# Designing a minibinder for a DUF2384 protein

The target is a DUF2384 domain-containing protein from Steroidobacteraceae.

Target sequence: MAASPADVAKVLGGRKALGRTVSVTDDWIDMIAKGLPSSAIDTLKAQVGLDDQTMAAALGLSTRTLARARSGAQRLDSVVSDRLYRLARLVAMARWVLENDERAMHWLTQPQFGLGQRRPVDFVKSDPGAREVENLLMRIEHSVYS

Starting binder sequence: SSPRARRRLREAQEAAVSLLRKFAKADPERREVLQRFLNGAIVKIEGLHIPELYGETFRKLREVRAANPGDPAVQALIDTVEAIMRKP

The predicted pose of the binder on its target:
């Protein structure tokens, strides 16, 4: 019931934006290794509503490097592609758990009690950080008291 | 907001008030356990956040506050829950 590989693909603009159909995890492994299209940054930015400074921080880039990646006609390197995938997965999960796209966007960009008043987007650049945000979303999803 | 989200938020609010009432009466060791369960309810309220559903919970929190005037730990927890409910 968590965000499927296809759900994450929709966050990044689907087959039209990615250039292929995504249905299984191996598809994501292949696409990250080859590099996601540079346009995927703008697609995700539009989905989450981040400014450039926050987007660059989430991806672990300077704003200059982000601008260069966005203006290129080529694919992102695998490290940036992996971080973009992780952010897209968190967007898909938040949408699924909170059942409201606007609430999910707000939730990802605002300080959270469960993260010590830190923002979920600031956890994306590392796999352990992204896992912490996923764990928090699952605590919201699952009833502990029923 | 979906019917499911509204139901889950109502349950989380009911749990938070119930846990606060138990916390107020509990010894220190039980308070530690109750705090962990209360934190679970708080993250659900914060995440689902449907302010039009908060009226009854604000009223109940006021009752718990008034019933425990000399208990700073209870006051602080109520402050935390109310701050979460007041977030934009």
């Amino acid at each position: 019931m968590a965000a499927s590989p296809a759900d994450v693909a929709k966050v990044l603009g689907g087959r039209k934006a990615l250039g292929r159909t995504v249905s299984v995890t191996d598809d994501w492994i292949d696409m990250i290794a080859k590099g996601l299209p540079s346009s995927a940054i703008d697609t995700l930015k539009a989905q989450v509503g981040l400014d450039d400074q926050t987007m660059a921080a989430a991806l672990g880039l300077s704003t200059r490097t982000l601008a260069r990646a966005r203006s290129g006609a080529q694919r992102l390197d695998s490290v940036v592609s992996d971080r973009l995938y992780r952010l897209a997965r968190l967007v898909a999960m938040a949408r699924w758990v909170l059942e409201n796209d606007e609430r999910a966007m707000h939730w990802l960009t605002q300080p959270q009690f469960g993260l010590g008043q830190r923002r979920p987007v600031d956890f994306v650049k590392s796999d352990p950080g992204a896992r912490e945000v996923e764990n928090l979303l699952m605590r919201i999803e699952h009833s502990v008291y029923s | 907001s979906s019917p499911r989200a509204r139901r889950r938020l109502r349950e989380a609010q009911e749990a938070a008030v119930s846990l606060l009432r138990k916390f107020a009466k509990a010894d220190p060791e039980r308070r530690e356990v109750l705090q962990r369960f209360l934190n679970g309810a708080i993250v659900k309220i914060e995440g689902l956040h449907i302010p039009e559903l908060y009226g009854e919970t604000f009223r109940k929190l006021r009752e718990v506050r008034a019933a425990n005037p000399g208990d700073p730990a209870v006051q602080a927890l109520i402050d935390t829950v109310e701050a979460i409910m007041r977030k934009p």

Every structure here is a prediction, and each gain or loss of binding is computed rather than measured.

## The binder's second helix

What does R36I/G47L do to the starting design? In the binder's helix 2, R36 has no lasting contact with the target, while G47 lightly brushes target L98, R103, W107 and I140. Computed binding goes down sharply, and no reliable bound structure emerges. A leucine may not fit where glycine lies so close to the target, though the two substitutions cannot be separated.

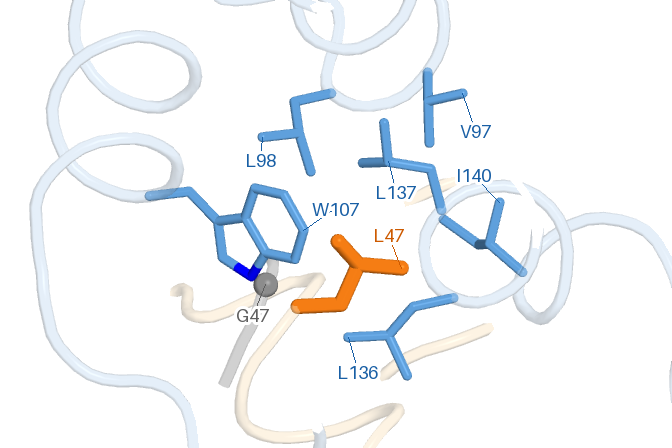
G47L near target L98, W107 and I140, with the old side chain gray, the new one orange and target residues blue. In every panel, a dashed line is a polar contact in that particular model; the text goes by what most predictions agree on, which may be fewer bonds.

How does L19E/E46I compare? Binder L19, in helix 1, rests against target Y145. E46, in helix 2, lies against target Q112 and F113 and hydrogen-bonds with the F113 backbone and, through its own backbone, with R103. This design is predicted to bind far worse, and its placement is uncertain. Either a new charge beside an aromatic ring or the loss of a polar side chain could be responsible.

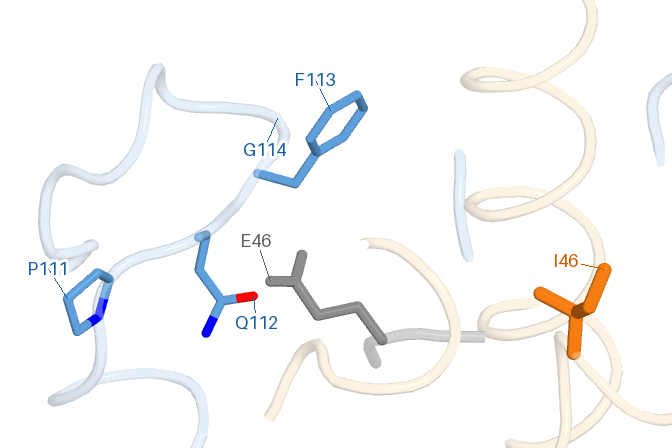
E46I laid onto the earlier pose, beside target Q112 and F113.

## Position 44 and the target's C-terminal end

What follows from R8A/K44R? Binder R8, in helix 1, forms salt bridges with target E99 and E141 and hydrogen bonds to the backbone of V97 and I140. K44, in helix 2, lies against target I140 and bonds to the backbone of R139 and H142. Predicted affinity decreases greatly, with no convincing complex. Alanine can replace none of R8's polar interactions, a plausible cause that this pair alone cannot establish.

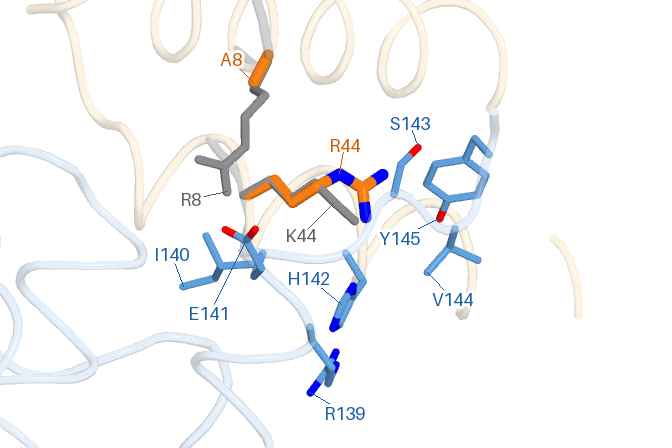
R8A/K44R laid onto the earlier pose, near target I140, E141 and H142.

And K44E alone, reversing the charge that faces the backbone of target R139 and H142? The design underperforms badly in silico and finds no dependable binding position. A target helix ends here, and the exposed carbonyls at a helix's C-terminus generally suit a positive hydrogen-bond donor. Glutamate probably repels them.

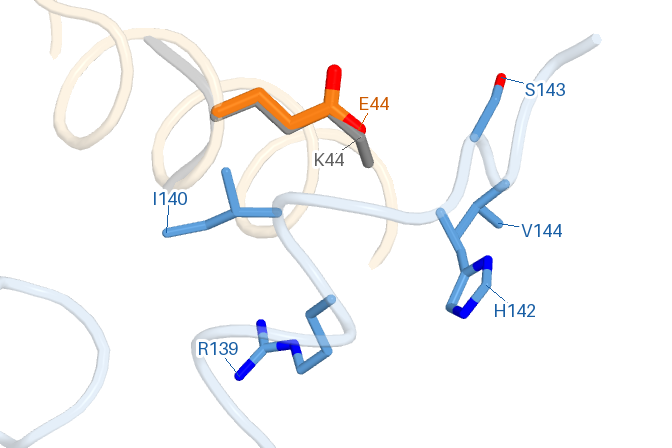
K44E laid onto the earlier pose, near target R139, I140 and H142.

Where does R4Y/K44A lead? Besides the same lysine, it replaces binder R4, in helix 1, which forms salt bridges with target E99 and E141. It is predicted to impair binding severely, leaving the docking unresolved. Two positive charges leave the interface together, and either loss could matter.

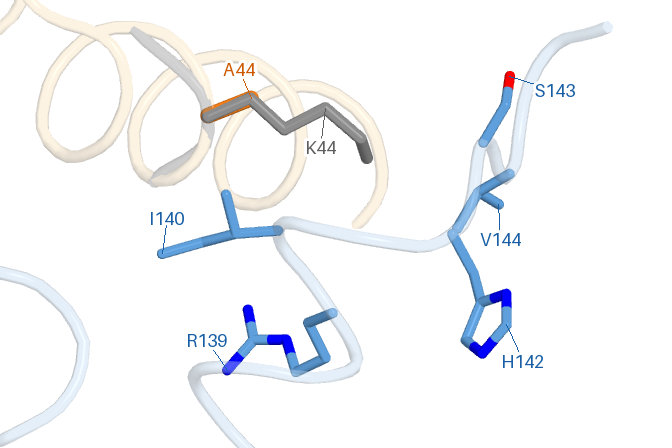
K44A laid onto the earlier pose, near target R139, I140 and H142.

What about I42N/K44F? Binder I42, in helix 2, sits against target F113, and K44 reaches the target's helix end. Computed binding again goes far down, without a trustworthy structure. Asparagine is a less greasy partner for F113, and a phenylalanine side chain cannot hydrogen-bond to carbonyls, so both may contribute.

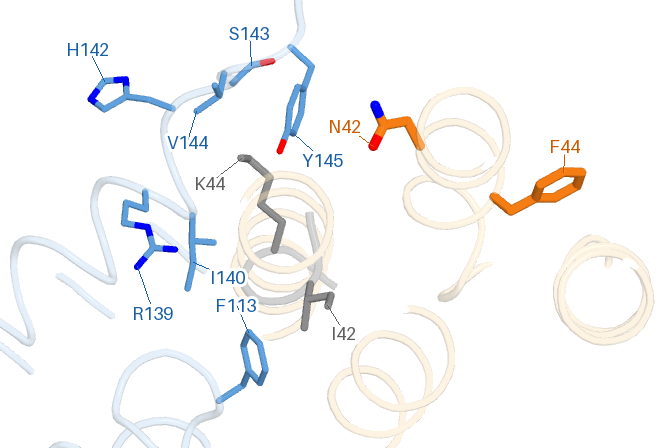
I42N/K44F laid onto the earlier pose, near target F113, R139 and I140.

How does R36A/K44R fare, replacing an arginine with no stable target contact and the lysine beside target I140? It outperforms the starting design in silico and becomes the running best, so both substitutions carry forward.

Binder A36 also stays off the target, while R44 bonds to the target I140 backbone and lies against I140 and S143. Binder R8 gains a bond to the target E141 backbone, and E46 loses its bond to R103. Arginine keeps the positive charge and offers more donors, which may help, although R36A could share the credit. Since K44R is tolerated here, R8A becomes the likelier cause of the earlier R8A/K44R result.

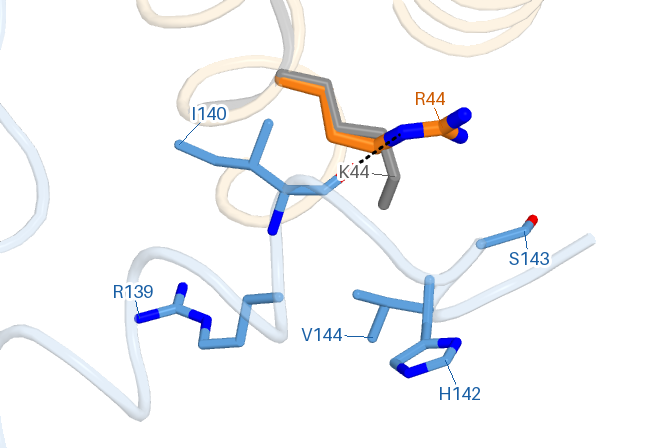
K44R near target I140, H142 and S143.

## The hydrophobic contacts and their surroundings

What happens when V43I/L48I is made in the running best? Both sit in the binder's helix 2, V43 against target F113, L136, R139 and I140, and L48 against target L98. The design is predicted to bind much worse. I43 keeps F113 and L136 and reaches G114 but loses R139 and I140, while I48 only grazes L98, R103 and I140. Both positions remain hydrophobic, so shape appears to matter at one or both.

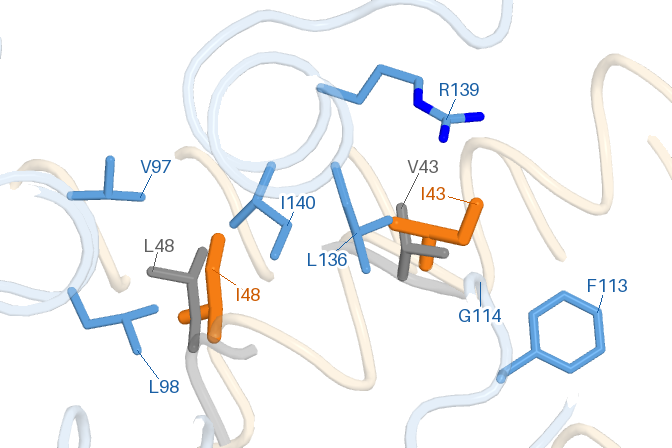
V43I/L48I among target L98, F113, L136 and I140.

What does V43D do in that same cluster around target F113, L136 and I140? Predicted affinity decreases steeply, and the binder has no well-defined placement. Although target R139 is nearby, burying a carboxylate among nonpolar side chains probably costs too much.

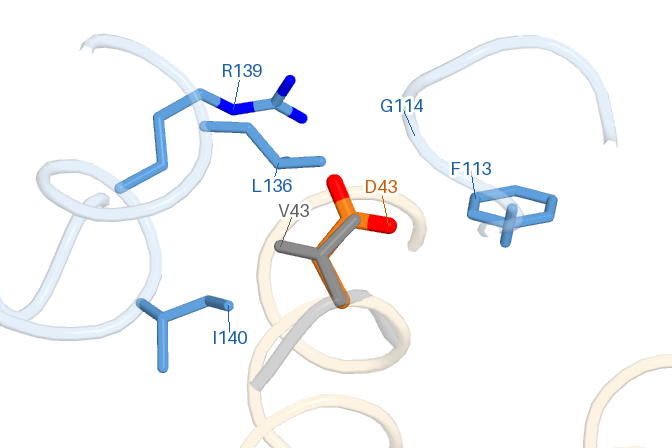
V43D laid onto the earlier pose, near target F113, L136 and R139.

What is the effect of P28A, at a proline in the binder's helix 2 that makes no steady contact with the target? Computed binding goes down a long way. A28 is likewise out of contact, but binder R8 loses its salt bridge with target E99, and R44 its bond to the I140 backbone. Proline may help set the helix's position, though the contacts do not really explain so large a change.

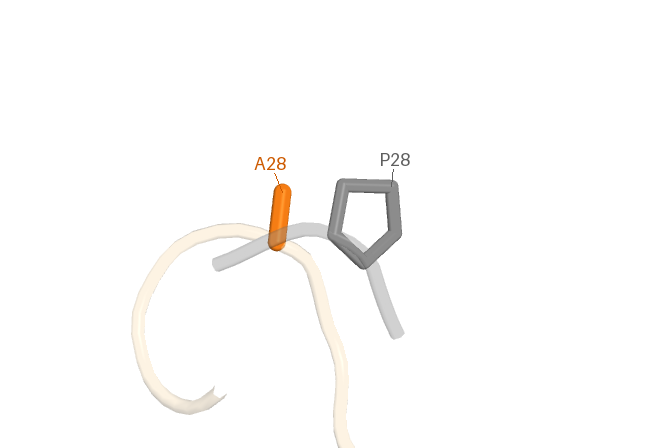
P28A, with no target residue close enough to be drawn.

Next, what of L48Q/K87R? Binder L48 leans on target L98, and K87, in the binder's final loop, hydrogen-bonds to the target P111 backbone. The pair is predicted to impair binding heavily and yields no credible complex. Glutamine makes a hydrophobic contact polar and looks like the more disruptive change, but neither substitution is tested alone.

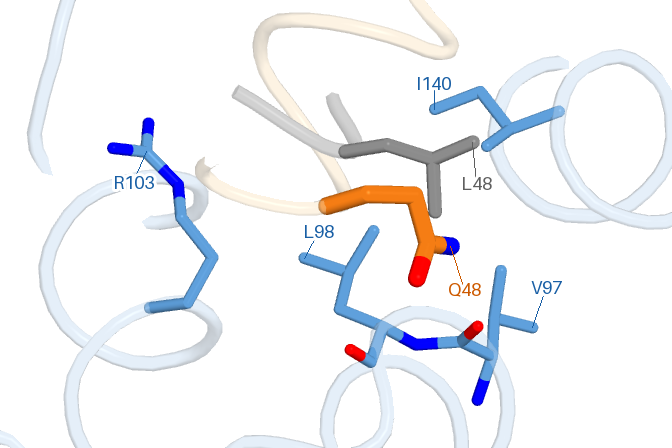
L48Q laid onto the earlier pose, near target V97, L98 and I140.

How does the design respond to T80N/I84H, at two residues of the binder's helix 4 that both touch target F113? It underperforms by a wide margin in silico, with no clear binding arrangement. These residues join binder N39, I42, V43 and E46 around the ring, and more polar, differently shaped replacements probably spoil that enclosure.

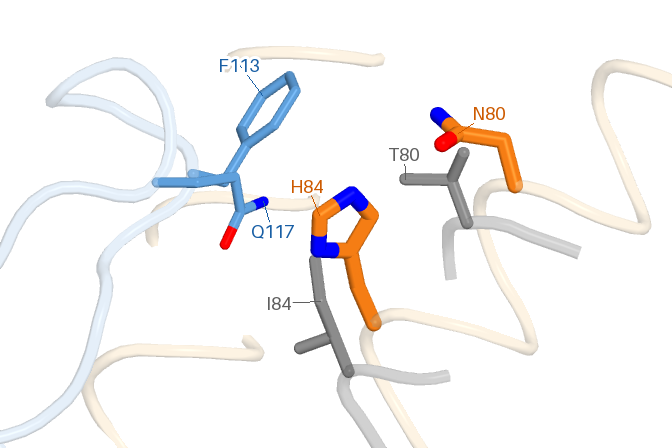
T80N/I84H near target F113 and Q117.

## Helix 2 and the target's charged and polar groups

What comes of F37K, which replaces a ring in the binder's helix 2 that lies against target Y145? Predicted affinity increases greatly. This design becomes the running best, carrying F37K along with R36A/K44R.

Binder K37 only skims target Y145 and S146. The new bonds come from binder R44, which now reaches the backbone of target E141 and S143 as well as Y145, while R8 loses its salt bridge with E99. Removing the ring may let the target's tail settle around R44, and lysine's charge may suit the chain's end. The gain also suggests that losing the R8–E99 bridge does not by itself explain P28A.

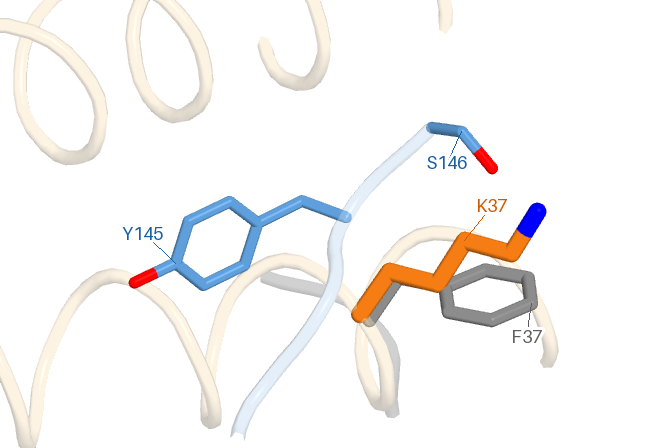
F37K beside target Y145 and S146.

What does E46A change? In the running best, binder E46 lies against target Q112 and F113, bonds to the F113 backbone and again has its backbone bond to R103. The design is predicted to bind worse. A46 makes only glancing contact with target R103, W107 and Q112, and a new bond from binder K37 to the target S146 backbone does not compensate. Glutamate's reach and hydrogen bonding seem useful here, consistent with the L19E/E46I result.

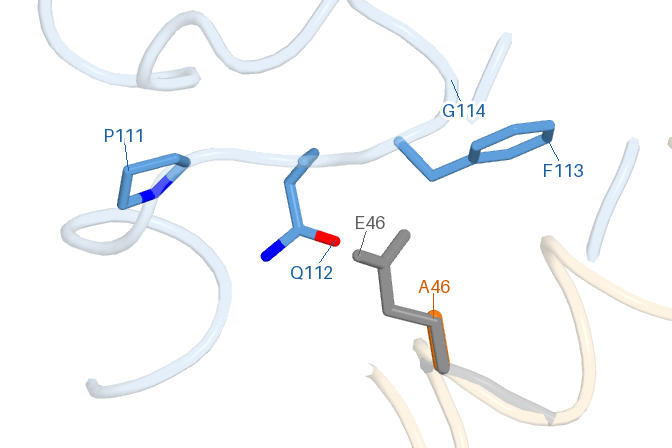
E46A beside target Q112 and F113.

What is the result of S2A/G40E? Binder S2, in the opening loop, hydrogen-bonds to target E99, and G40, in helix 2, just brushes target S143 and Y145. Computed binding goes down.

E40 forms a salt bridge with target R139. A2 hardly meets target E99, though binder A5 now contacts it and R4 bonds to the target W96 backbone. Meanwhile binder A41 leaves target Y145, and R44 loses its bonds to the E141 and S143 backbone. The new bridge may come at the expense of the network around R44, but S2A could also contribute.

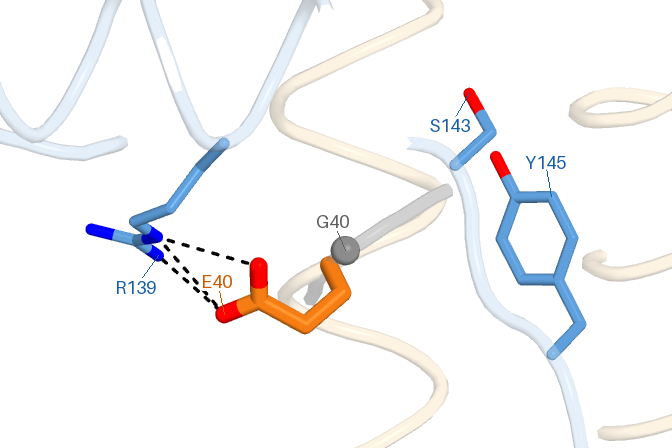
G40E near target R139, S143 and Y145.

What does R44E do in this setting, where the binder's arginine bonds to the backbone of target I140, E141 and S143 and to Y145? It underperforms the running best in silico. E44 contacts and hydrogen-bonds to target S143 but gives up the rest. As with K44E, an acid appears poorly matched to these carbonyls.

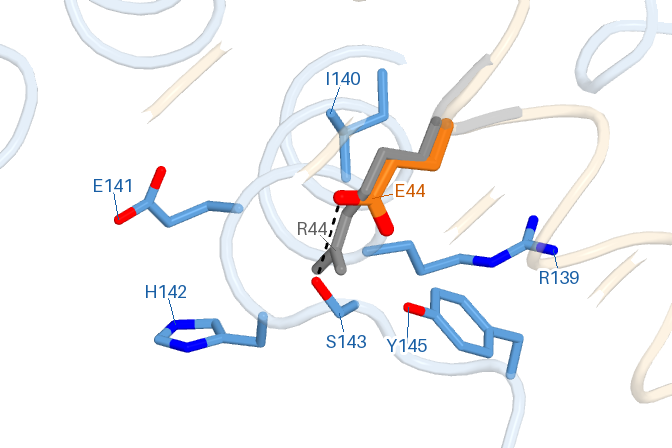
R44E near target I140, E141, S143 and Y145.

How does R4Y/L48K turn out, given binder R4's salt bridges with target E99 and E141 and L48's contact with target L98? Predicted affinity decreases sharply, and no bound arrangement is well supported. Tyrosine removes a complementary charge, while lysine puts a charge at a hydrophobic contact. Either could explain the result.

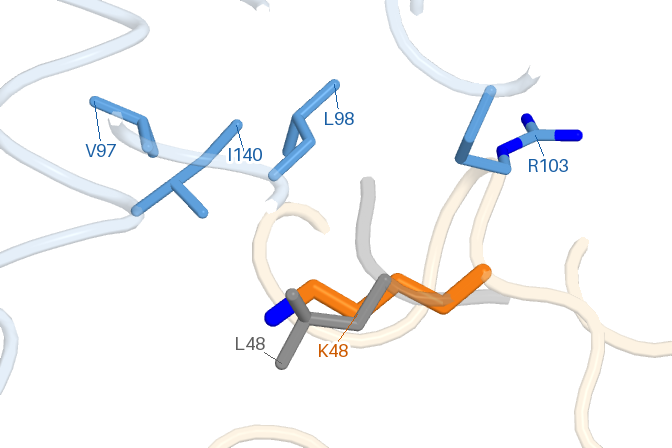
L48K laid onto the earlier pose, near target L98, R103 and I140.

## What this target wants from a binder

The best design overall is R36A/F37K/K44R. It is predicted to bind far better than the starting design, and its interface is modelled with confidence.

Final binder sequence: SSPRARRRLREAQEAAVSLLRKFAKADPERREVLQAKLNGAIVRIEGLHIPELYGETFRKLREVRAANPGDPAVQALIDTVEAIMRKP

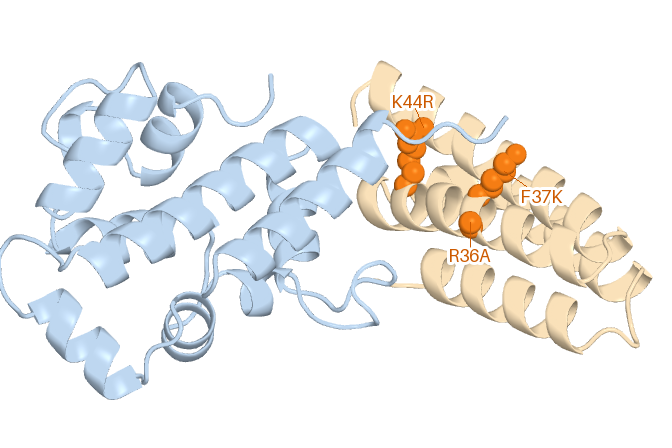
The final complex, with the target pale blue, the binder pale orange and side chains that differ from the start as orange spheres.

The predictions favor a positive hydrogen-bond donor at binder position 44, facing the target backbone from I140 to S143. The best design has arginine there, and does much better with lysine than phenylalanine at 37. It keeps binder R4 and R8 beside the target's acidic E99 and E141, although those arginines were only replaced in paired substitutions.

The predictions also favor a close, largely nonpolar enclosure of target F113 by binder I42, V43, T80 and I84, with E46 bonding to the F113 backbone and L48 meeting target L98. Glycine at 40 and 47 and proline at 28 are the safer choices, though only the proline was tested alone. They disfavor acids at 43 or 44, alanine at 46, and designs that reshape the hydrophobic contacts or make them polar.